The target is a cyclophilin-like domain-containing protein from Paenibacillus, or possibly one domain of it: MDRTLLTLIIDATGKKTDIELPNTIPLHELLEPMLKGLNEGMALTFQASNYRYYLSSDGSEWNSMDLQQSLEDVKAMDGSYLRIEQVNSFSTI

The starting nanobody, numbered sequentially along its chain: EVQLVESGGGVVQPGGSLRLSCAASGFILSDNIMYWYRQAAGIERELIAAITTSGNTNYVDSVKGRFTISRDNSENTMYLQMNSLRAEDTGLYYCARLLVVRIPGGYLRIQFSWGQGTLVTVSS

A model of the two together, with the target as the first chain:
């Protein structure tokens, strides 16, 4: 399969949604579409370094993700959880 | 409405050059990561190059040093300059971007949106 169905979790808001992602695209390329799809509007300037990314197959044991890796590279399965933690918040100056 | 239109394909000899264009309408091209893919007969589309919203570029190894992706934001158009063309570069070339769609049943999907393609033929 070239797609993976995940539960996406935004730590800052606690929002959870099911999302189907292409599994061959590096994660950093998917971040803006994911955030746009959730209508978050949280960042005026998107930078991958403002976020940390965690994958779990069961929702309890979390492993950090390298943003240069795809879901296929890390062998993420359908039903996995992807958690996004905002580390640094910037406002427009 | 939203469209991507590729142009600039043609027939060229090995070692030759072509410049492909991807004209976008209905959205701001520079607000999207933009991709070039190609598809040779009988195989799946393969990634060639990408340009990020900040203008950073990335290429697969087989085209590095020969192909250059660029964009002109005032014309809302992306380009692919192809130099030192080889027979294996023959194929249908597509530009693409990622879209978010809402699927009935309450989940989201991120998927590619494609143009119609432009044909590049490299033959002696």
């Amino acid at each position: 399969m070239d797609r993976t169905l995940l539960t996406l979790i935004i730590d800052a808001t606690g929002k959870k949604t099911d999302i189907e992602l292409p599994n061959t695209i590096p994660l950093h390329e998917l971040l803006e579409p994911m955030l746009k799809g959730l209508n978050e509007g949280m960042a005026l300037t998107f930078q991958a370094s403002n976020y940390r990314y965690y994958l779990s197959s069961d929702g309890s044991e979390w492993n950090s993700m390298d943003l240069q890796q795809s879901l296929e590279d890390v062998k993420a399965m359908d039903g996995s959880y992807l958690r996004i933690e905002q580390v640094n918040s910037f406002s427009t100056i | 409405e939203v469209q991507l239109v590729e142009s600039g394909g043609g027939v060229v000899q090995p070692g030759g050059s072509l410049r492909l264009s991807c004209a976008a309408s209905g959205f701001i091209l520079s607000d999207n990561i933009m991709y070039w893919y190609r598809q040779a007969a009988g195989i799946e589309r393969e990634l060639i190059a990408a340009i990020t919203t900040s203008g950073n570029t990335n290429y697969v190894d087989s085209v590095k040093g020969r192909f250059t992706i660029s964009r002109d934001n005032s014309e809302n158009t992306m380009y692919l300059q192809m130099n030192s063309l080889r027979a294996e570069d023959t194929g249908l070339y597509y530009c693409a971007r990622l879209l978010v769609v809402r699927i009935p049943g309450g989940y989201l999907r991120i998927q590619f949106s494609w143009g119609q393609g432009t044909l590049v033929t490299v033959s002696s």

All structures and effects on binding described here come from computation, and none has been measured in an experiment.

## Round 1: T53P/F112L

In the starting nanobody, T53 in CDR2 just grazes target E32, and F112 in CDR3 rests against target I25. With both swaps, predicted binding is sharply reduced, so the start remains the reference, the best design so far. The variant cannot be placed reliably on the target, leaving no new contacts to inspect. Proline may distort CDR2, or leucine may cover I25 less well than a ring does.

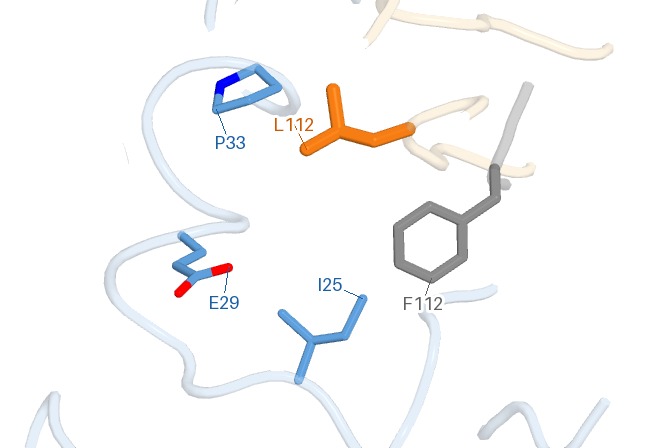
Binder F112L with target I25, E29 and P33; close-ups show the old side chain in gray, the new one in orange and target residues in blue. Each close-up shows one of several predicted models, with close polar atoms joined by dashes; some don't hold up in repeat predictions, and the text doesn't count them.

## Round 2: I33Y/Y107H

Binder I33 in CDR1 touches target E29, while Y107 in CDR3 lies against target L5, D18 and E20. Predicted binding is essentially unchanged, and the reference stays. Y33 contacts target E32 instead, and H107 keeps the tyrosine's partners while adding a hydrogen bond to E20. Elsewhere, binder V100 loses target P33, L108 loses target G37, and I110 loses its backbone hydrogen bond to target R3. The gains and losses may simply cancel.

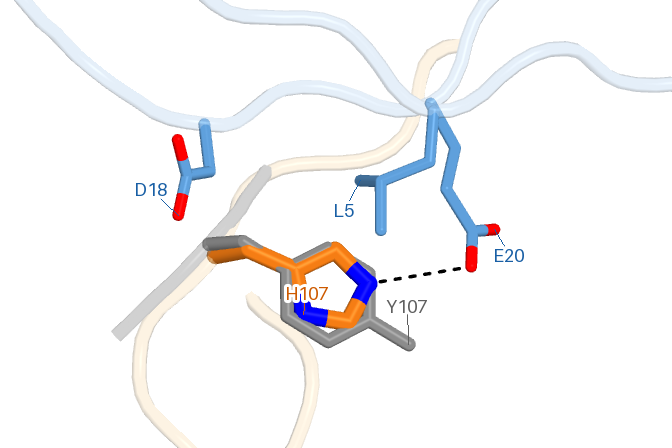
Binder Y107H beside target L5, D18 and E20.

## Round 3: L108H

The side chain of L108 in CDR3 sits among target T17, I19 and G37, and its backbone hydrogen-bonds to that of target D18 and E20, much as neighboring strands pair in a sheet. The histidine variant is a far poorer predicted binder and is dropped. No trustworthy pose emerges. A rigid, polar ring probably suits this largely nonpolar spot badly, and could upset the backbone pairing too.

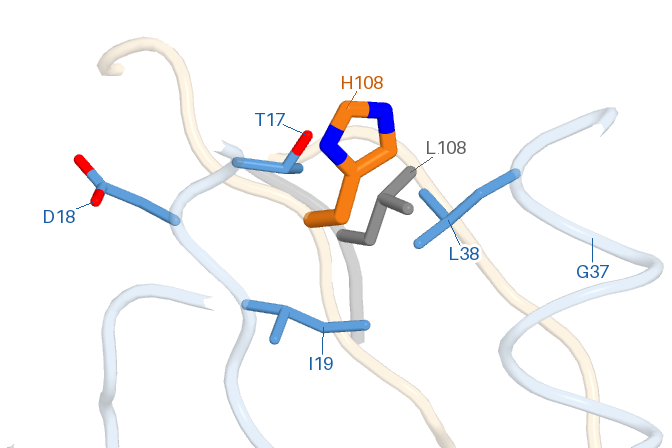
Binder L108H with target T17, D18, I19, G37 and L38.

## Round 4: V100L/I110W

Both positions are in CDR3. V100 touches target P33 and G37. I110 nestles among target I19, L21, P22, P33 and M34, with backbone hydrogen bonds to target R3 and E20. The pair is predicted to be very harmful and is not kept. The modelled complex is too uncertain to read. Tryptophan may well overfill the hollow between the target's strand and helix, although V100L could contribute.

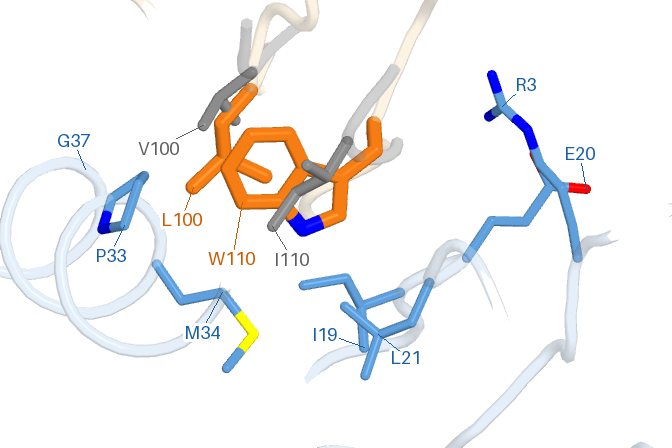
Binder I110W and V100L with target R3, I19, E20, L21, P33, M34 and G37.

## Round 5: F112Y

This swap adds a hydroxyl to the binder ring that leans on target I25. Predicted affinity is lower, so phenylalanine stays. Without a dependable pose, the explanation is tentative: a hydroxyl is costly to pull out of water, and an isoleucine side chain offers no hydrogen bond in return.

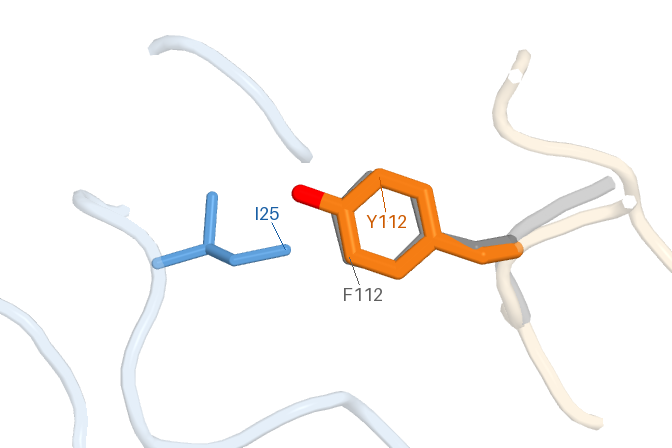
Binder F112Y next to target I25.

## Round 6: I33V

Binder I33, in contact with target E29, is shortened by one carbon. Predicted binding is improved, and this variant becomes the reference. V33 still touches E29, while binder V100 loses its contact with target P33. The contacts do not explain the gain, though the smaller branched side chain may fit more easily against the target helix.

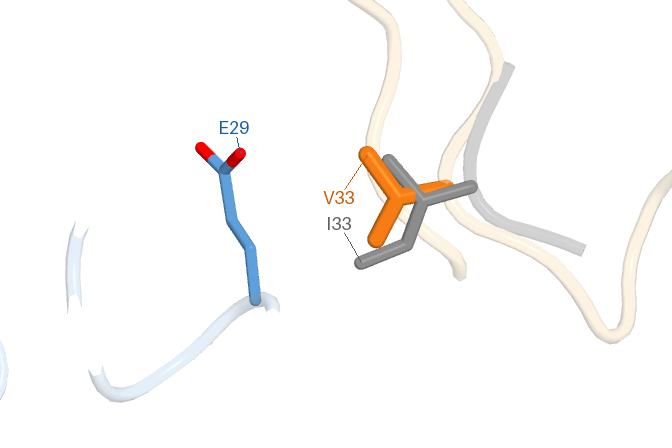
Binder I33V next to target E29.

## Round 7: L99V

L99 in CDR3 makes no consistent contact with the target. With valine here, the nanobody is predicted to bind more tightly, so L99V joins I33V in the reference. V99 has no steady target partner either, which suggests an indirect effect. Valine favors an extended backbone and might help hold CDR3 in a useful shape.

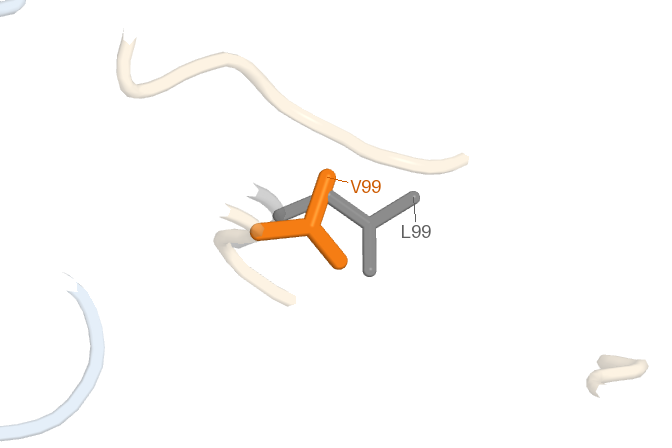
Binder L99V, with no target residue close enough to draw.

## Round 8: L98M

In the current reference, L98 in CDR3 only brushes target P22, I25, E29, L30 and P33. Methionine makes predicted affinity much lower, and leucine is retained. Yet M98 makes fuller contact with target I25, E29, L30 and P33, and binder D31 gains a backbone hydrogen bond to target K36. Those additions do not account for the result. Perhaps the longer, more flexible chain crowds the site or is costly to hold still.

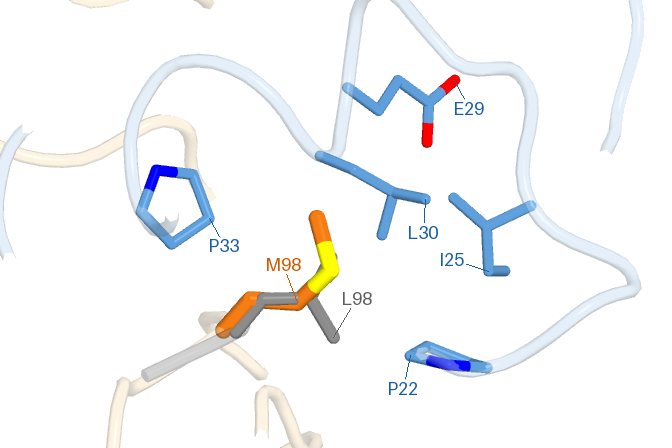
Binder L98M among target P22, I25, E29, L30 and P33.

## Round 9: N58R/I103T

Neither N58 in CDR2 nor I103 in CDR3 has a lasting contact with the target. The double swap gives a better predicted binder, and both changes enter the reference. R58 reaches target P26 and forms a salt bridge with target E29, while T103 still has no regular partner. A long, positive side chain meeting an acidic one is the likeliest explanation, but neither swap is tested alone, so I103T may share the credit.

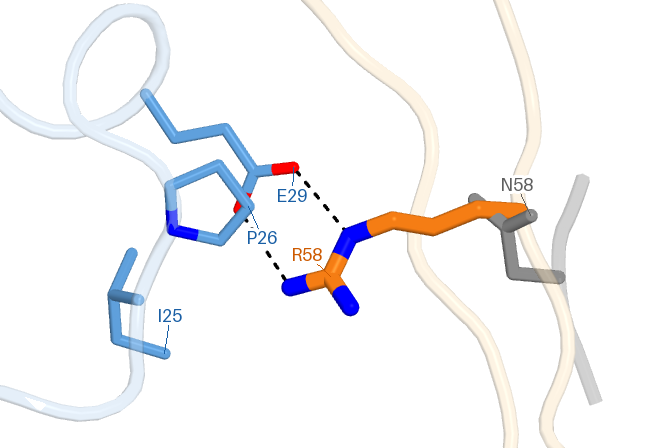
Binder N58R with target I25, P26 and E29.

## Round 10: Y107F

Here binder Y107, lying across target L5, D18 and E20, loses its hydroxyl. The swap is predicted to be harmless, but brings no clear gain, so the reference keeps tyrosine. F107 touches the same target residues, which suggests that the ring does the useful work and the hydroxyl is dispensable.

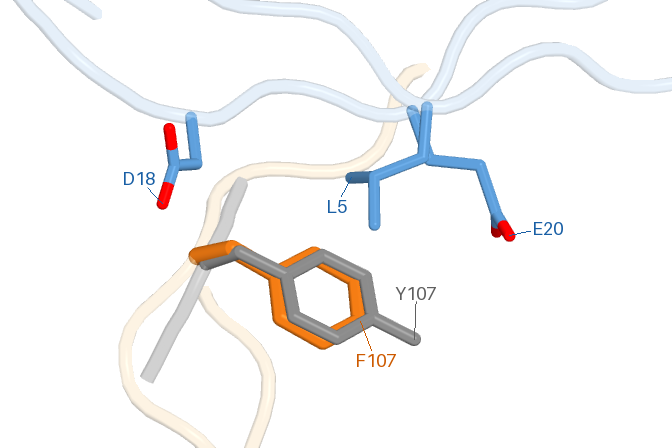
Binder Y107F against target L5, D18 and E20.

## Round 11: T53I/I110F

Binder T53 now has no steady target contact, while I110 occupies the hollow lined by target I19, L21, P22, P33 and M34. The variant is predicted to bind far more weakly and is set aside.

F110 keeps those neighbors and the backbone hydrogen bonds, and also reaches target L30. I53 meets target E32 and P33. Binder V33 and V100 pick up target P33, and binder D31 hydrogen-bonds to target K36, but Y107 comes off target L5. The extra contacts give no obvious reason for so large a drop. As in round 4, an aromatic residue at 110 may strain the fit, though an accompanying swap clouds both cases.

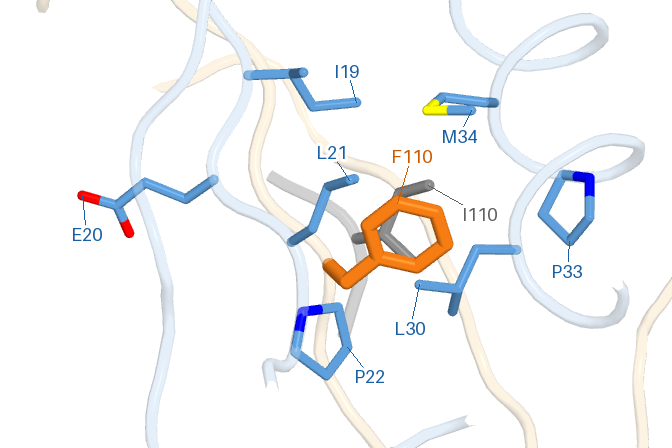
Binder I110F among target I19, E20, L21, P22, L30, P33 and M34.

## Round 12: V33I/R58N

These swaps restore two starting residues. Binder V33 touches target E29, and R58 pairs with that same glutamate while resting on target P26. Predicted binding is reduced, so V33 and R58 stay. I33 still meets E29, but N58 holds on to neither of the arginine's partners. This fits a useful salt bridge, although round 6 suggests that returning to isoleucine has a cost of its own.

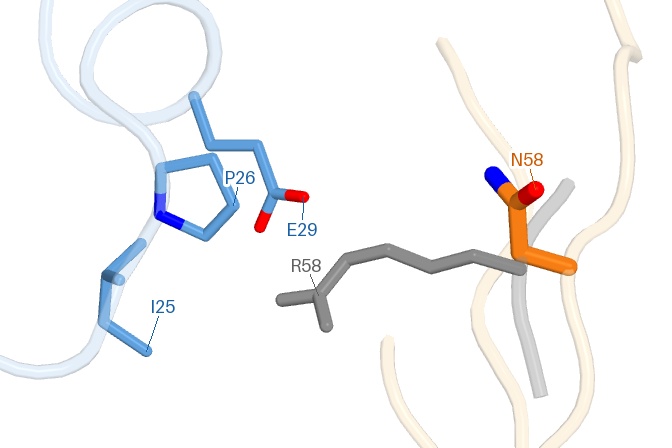
Binder R58N with target I25, P26 and E29.

## Round 13: L98W/L108K

Binder L98 now rests on target P33, and L108 contacts target I19 and G37 alongside its backbone pairing. Predicted affinity is far lower with this pair, and the reference stands.

W98 spreads over target P22, I25, L30 and P33. K108 keeps the backbone bonds and touches target I19 and L38. Around them, binder V100 gains target M34 and I110 trades target P33 for L30, while V33 loses target E29 and R58 loses target P26. The bulky tryptophan may push its neighbors out of place, and lysine may pay for bringing a charge into nonpolar surroundings.

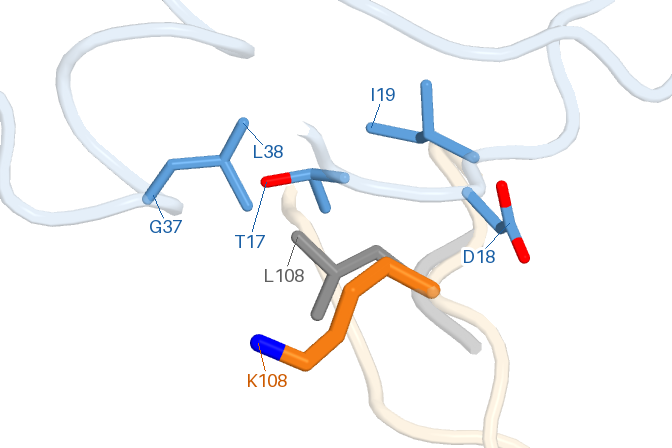
Binder L108K with target T17, D18, I19, G37 and L38.

## Round 14: V100M

V100 in CDR3 sits against target G37. Methionine leaves predicted binding about unchanged and is not carried forward. M100 keeps G37 and extends to target M34 and L38. There seems to be room for a longer nonpolar chain here, though its flexibility may offset the added contact.

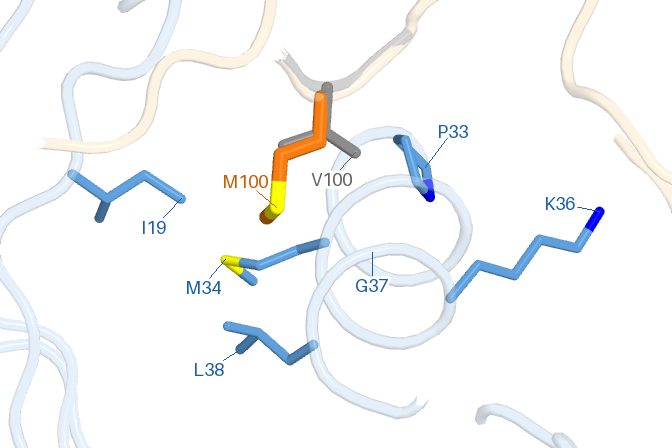
Binder V100M near target I19, P33, M34, K36, G37 and L38.

## Round 15: T52S

T52 in CDR2 makes only glancing contact with target H28 and E29. Removing its methyl group is predicted to be harmless, without being helpful, so threonine remains. S52 has no consistent target contact, and binder V100 picks up target K36. The methyl group probably contributes little at this edge of the interface.

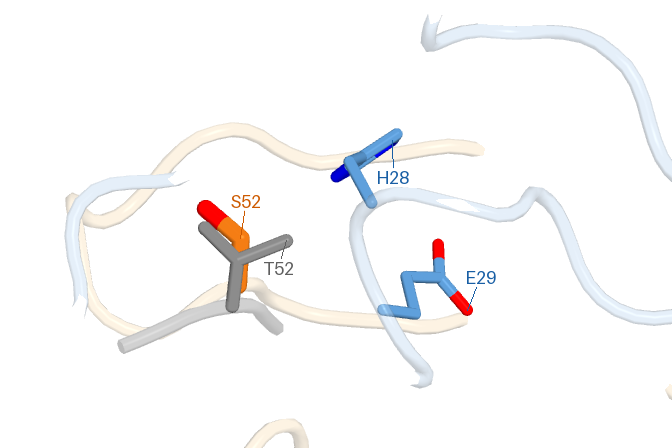
Binder T52S near target H28 and E29.

## Round 16: V33Y/Q111W

Binder V33 contacts target E29, and Q111 in CDR3 just skims target R3. The result is a poorer predicted binder, and neither swap is kept.

Y33 lies against target E32 and P33, hydrogen-bonding to E32, and W111 leans on target R3, but the whole pose shifts. Binder Y35 loses its hydrogen bond to target E29, R58 leaves target P26, and V100 leaves target G37. Binder Y35 and L98 gain target I25 and L30, respectively, while binder E44 approaches the like-charged target E72. The large rings may win their contacts at the expense of a better overall arrangement.

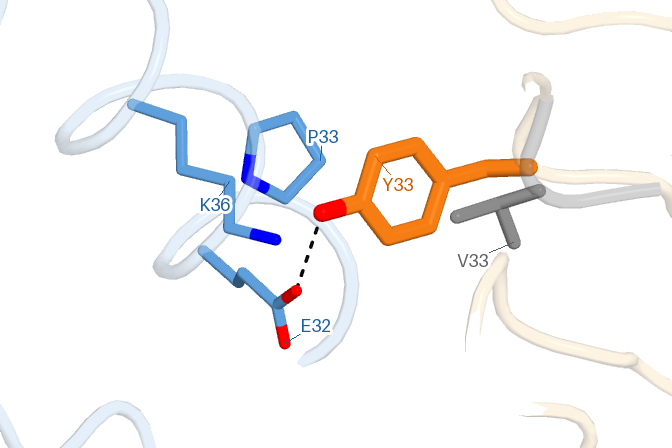
Binder V33Y with target E32, P33 and K36, the old binder overlaid on the new pose.

## The best design and what the target favors

The best design is the reference from round 9, carrying I33V/N58R/L99V/I103T: EVQLVESGGGVVQPGGSLRLSCAASGFILSDNVMYWYRQAAGIERELIAAITTSGNTRYVDSVKGRFTISRDNSENTMYLQMNSLRAEDTGLYYCARLVVVRTPGGYLRIQFSWGQGTLVTVSS

Its predicted binding is greatly improved over the start, and its interface is modelled with confidence.

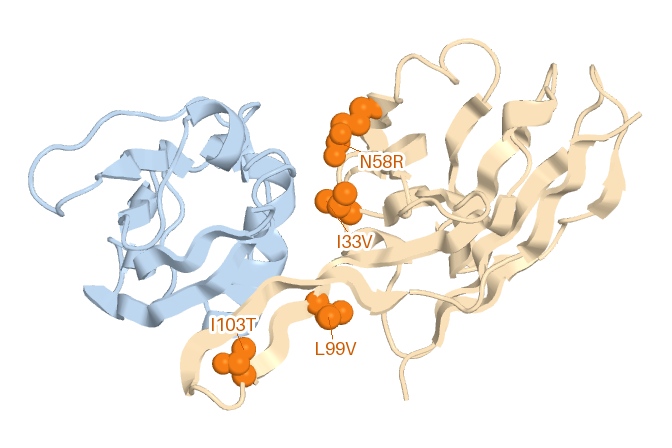
The final complex, with the target in pale blue, the binder in pale orange and side chains that differ from the start as orange spheres.

The predictions favor a CDR3 that pairs its backbone with target D18 and E20 and presents branched, nonpolar side chains at L108 and I110. Between them, binder R109 forms a salt bridge with target E20 despite the nearby positive charge of target R3, though no swap tests it. A ring suits binder position 107, with or without a hydroxyl, while phenylalanine is preferred at 112 against target I25, and leucine at 98 against target P33. Position 100 accepts valine or methionine.

The other focus is target E29, which the best design surrounds with a small V33, a hydrogen bond from Y35 and a salt bridge from R58. Valine is also favored at binder position 99, apparently indirectly.

The predictions argue against histidine at 108, methionine at 98 and tyrosine at 112. Paired swaps cast further doubt on lysine at 108, tryptophan at 98 and aromatics at 110. Across these rounds, a close fit is favored over added bulk, even when the larger side chain touches more of the target.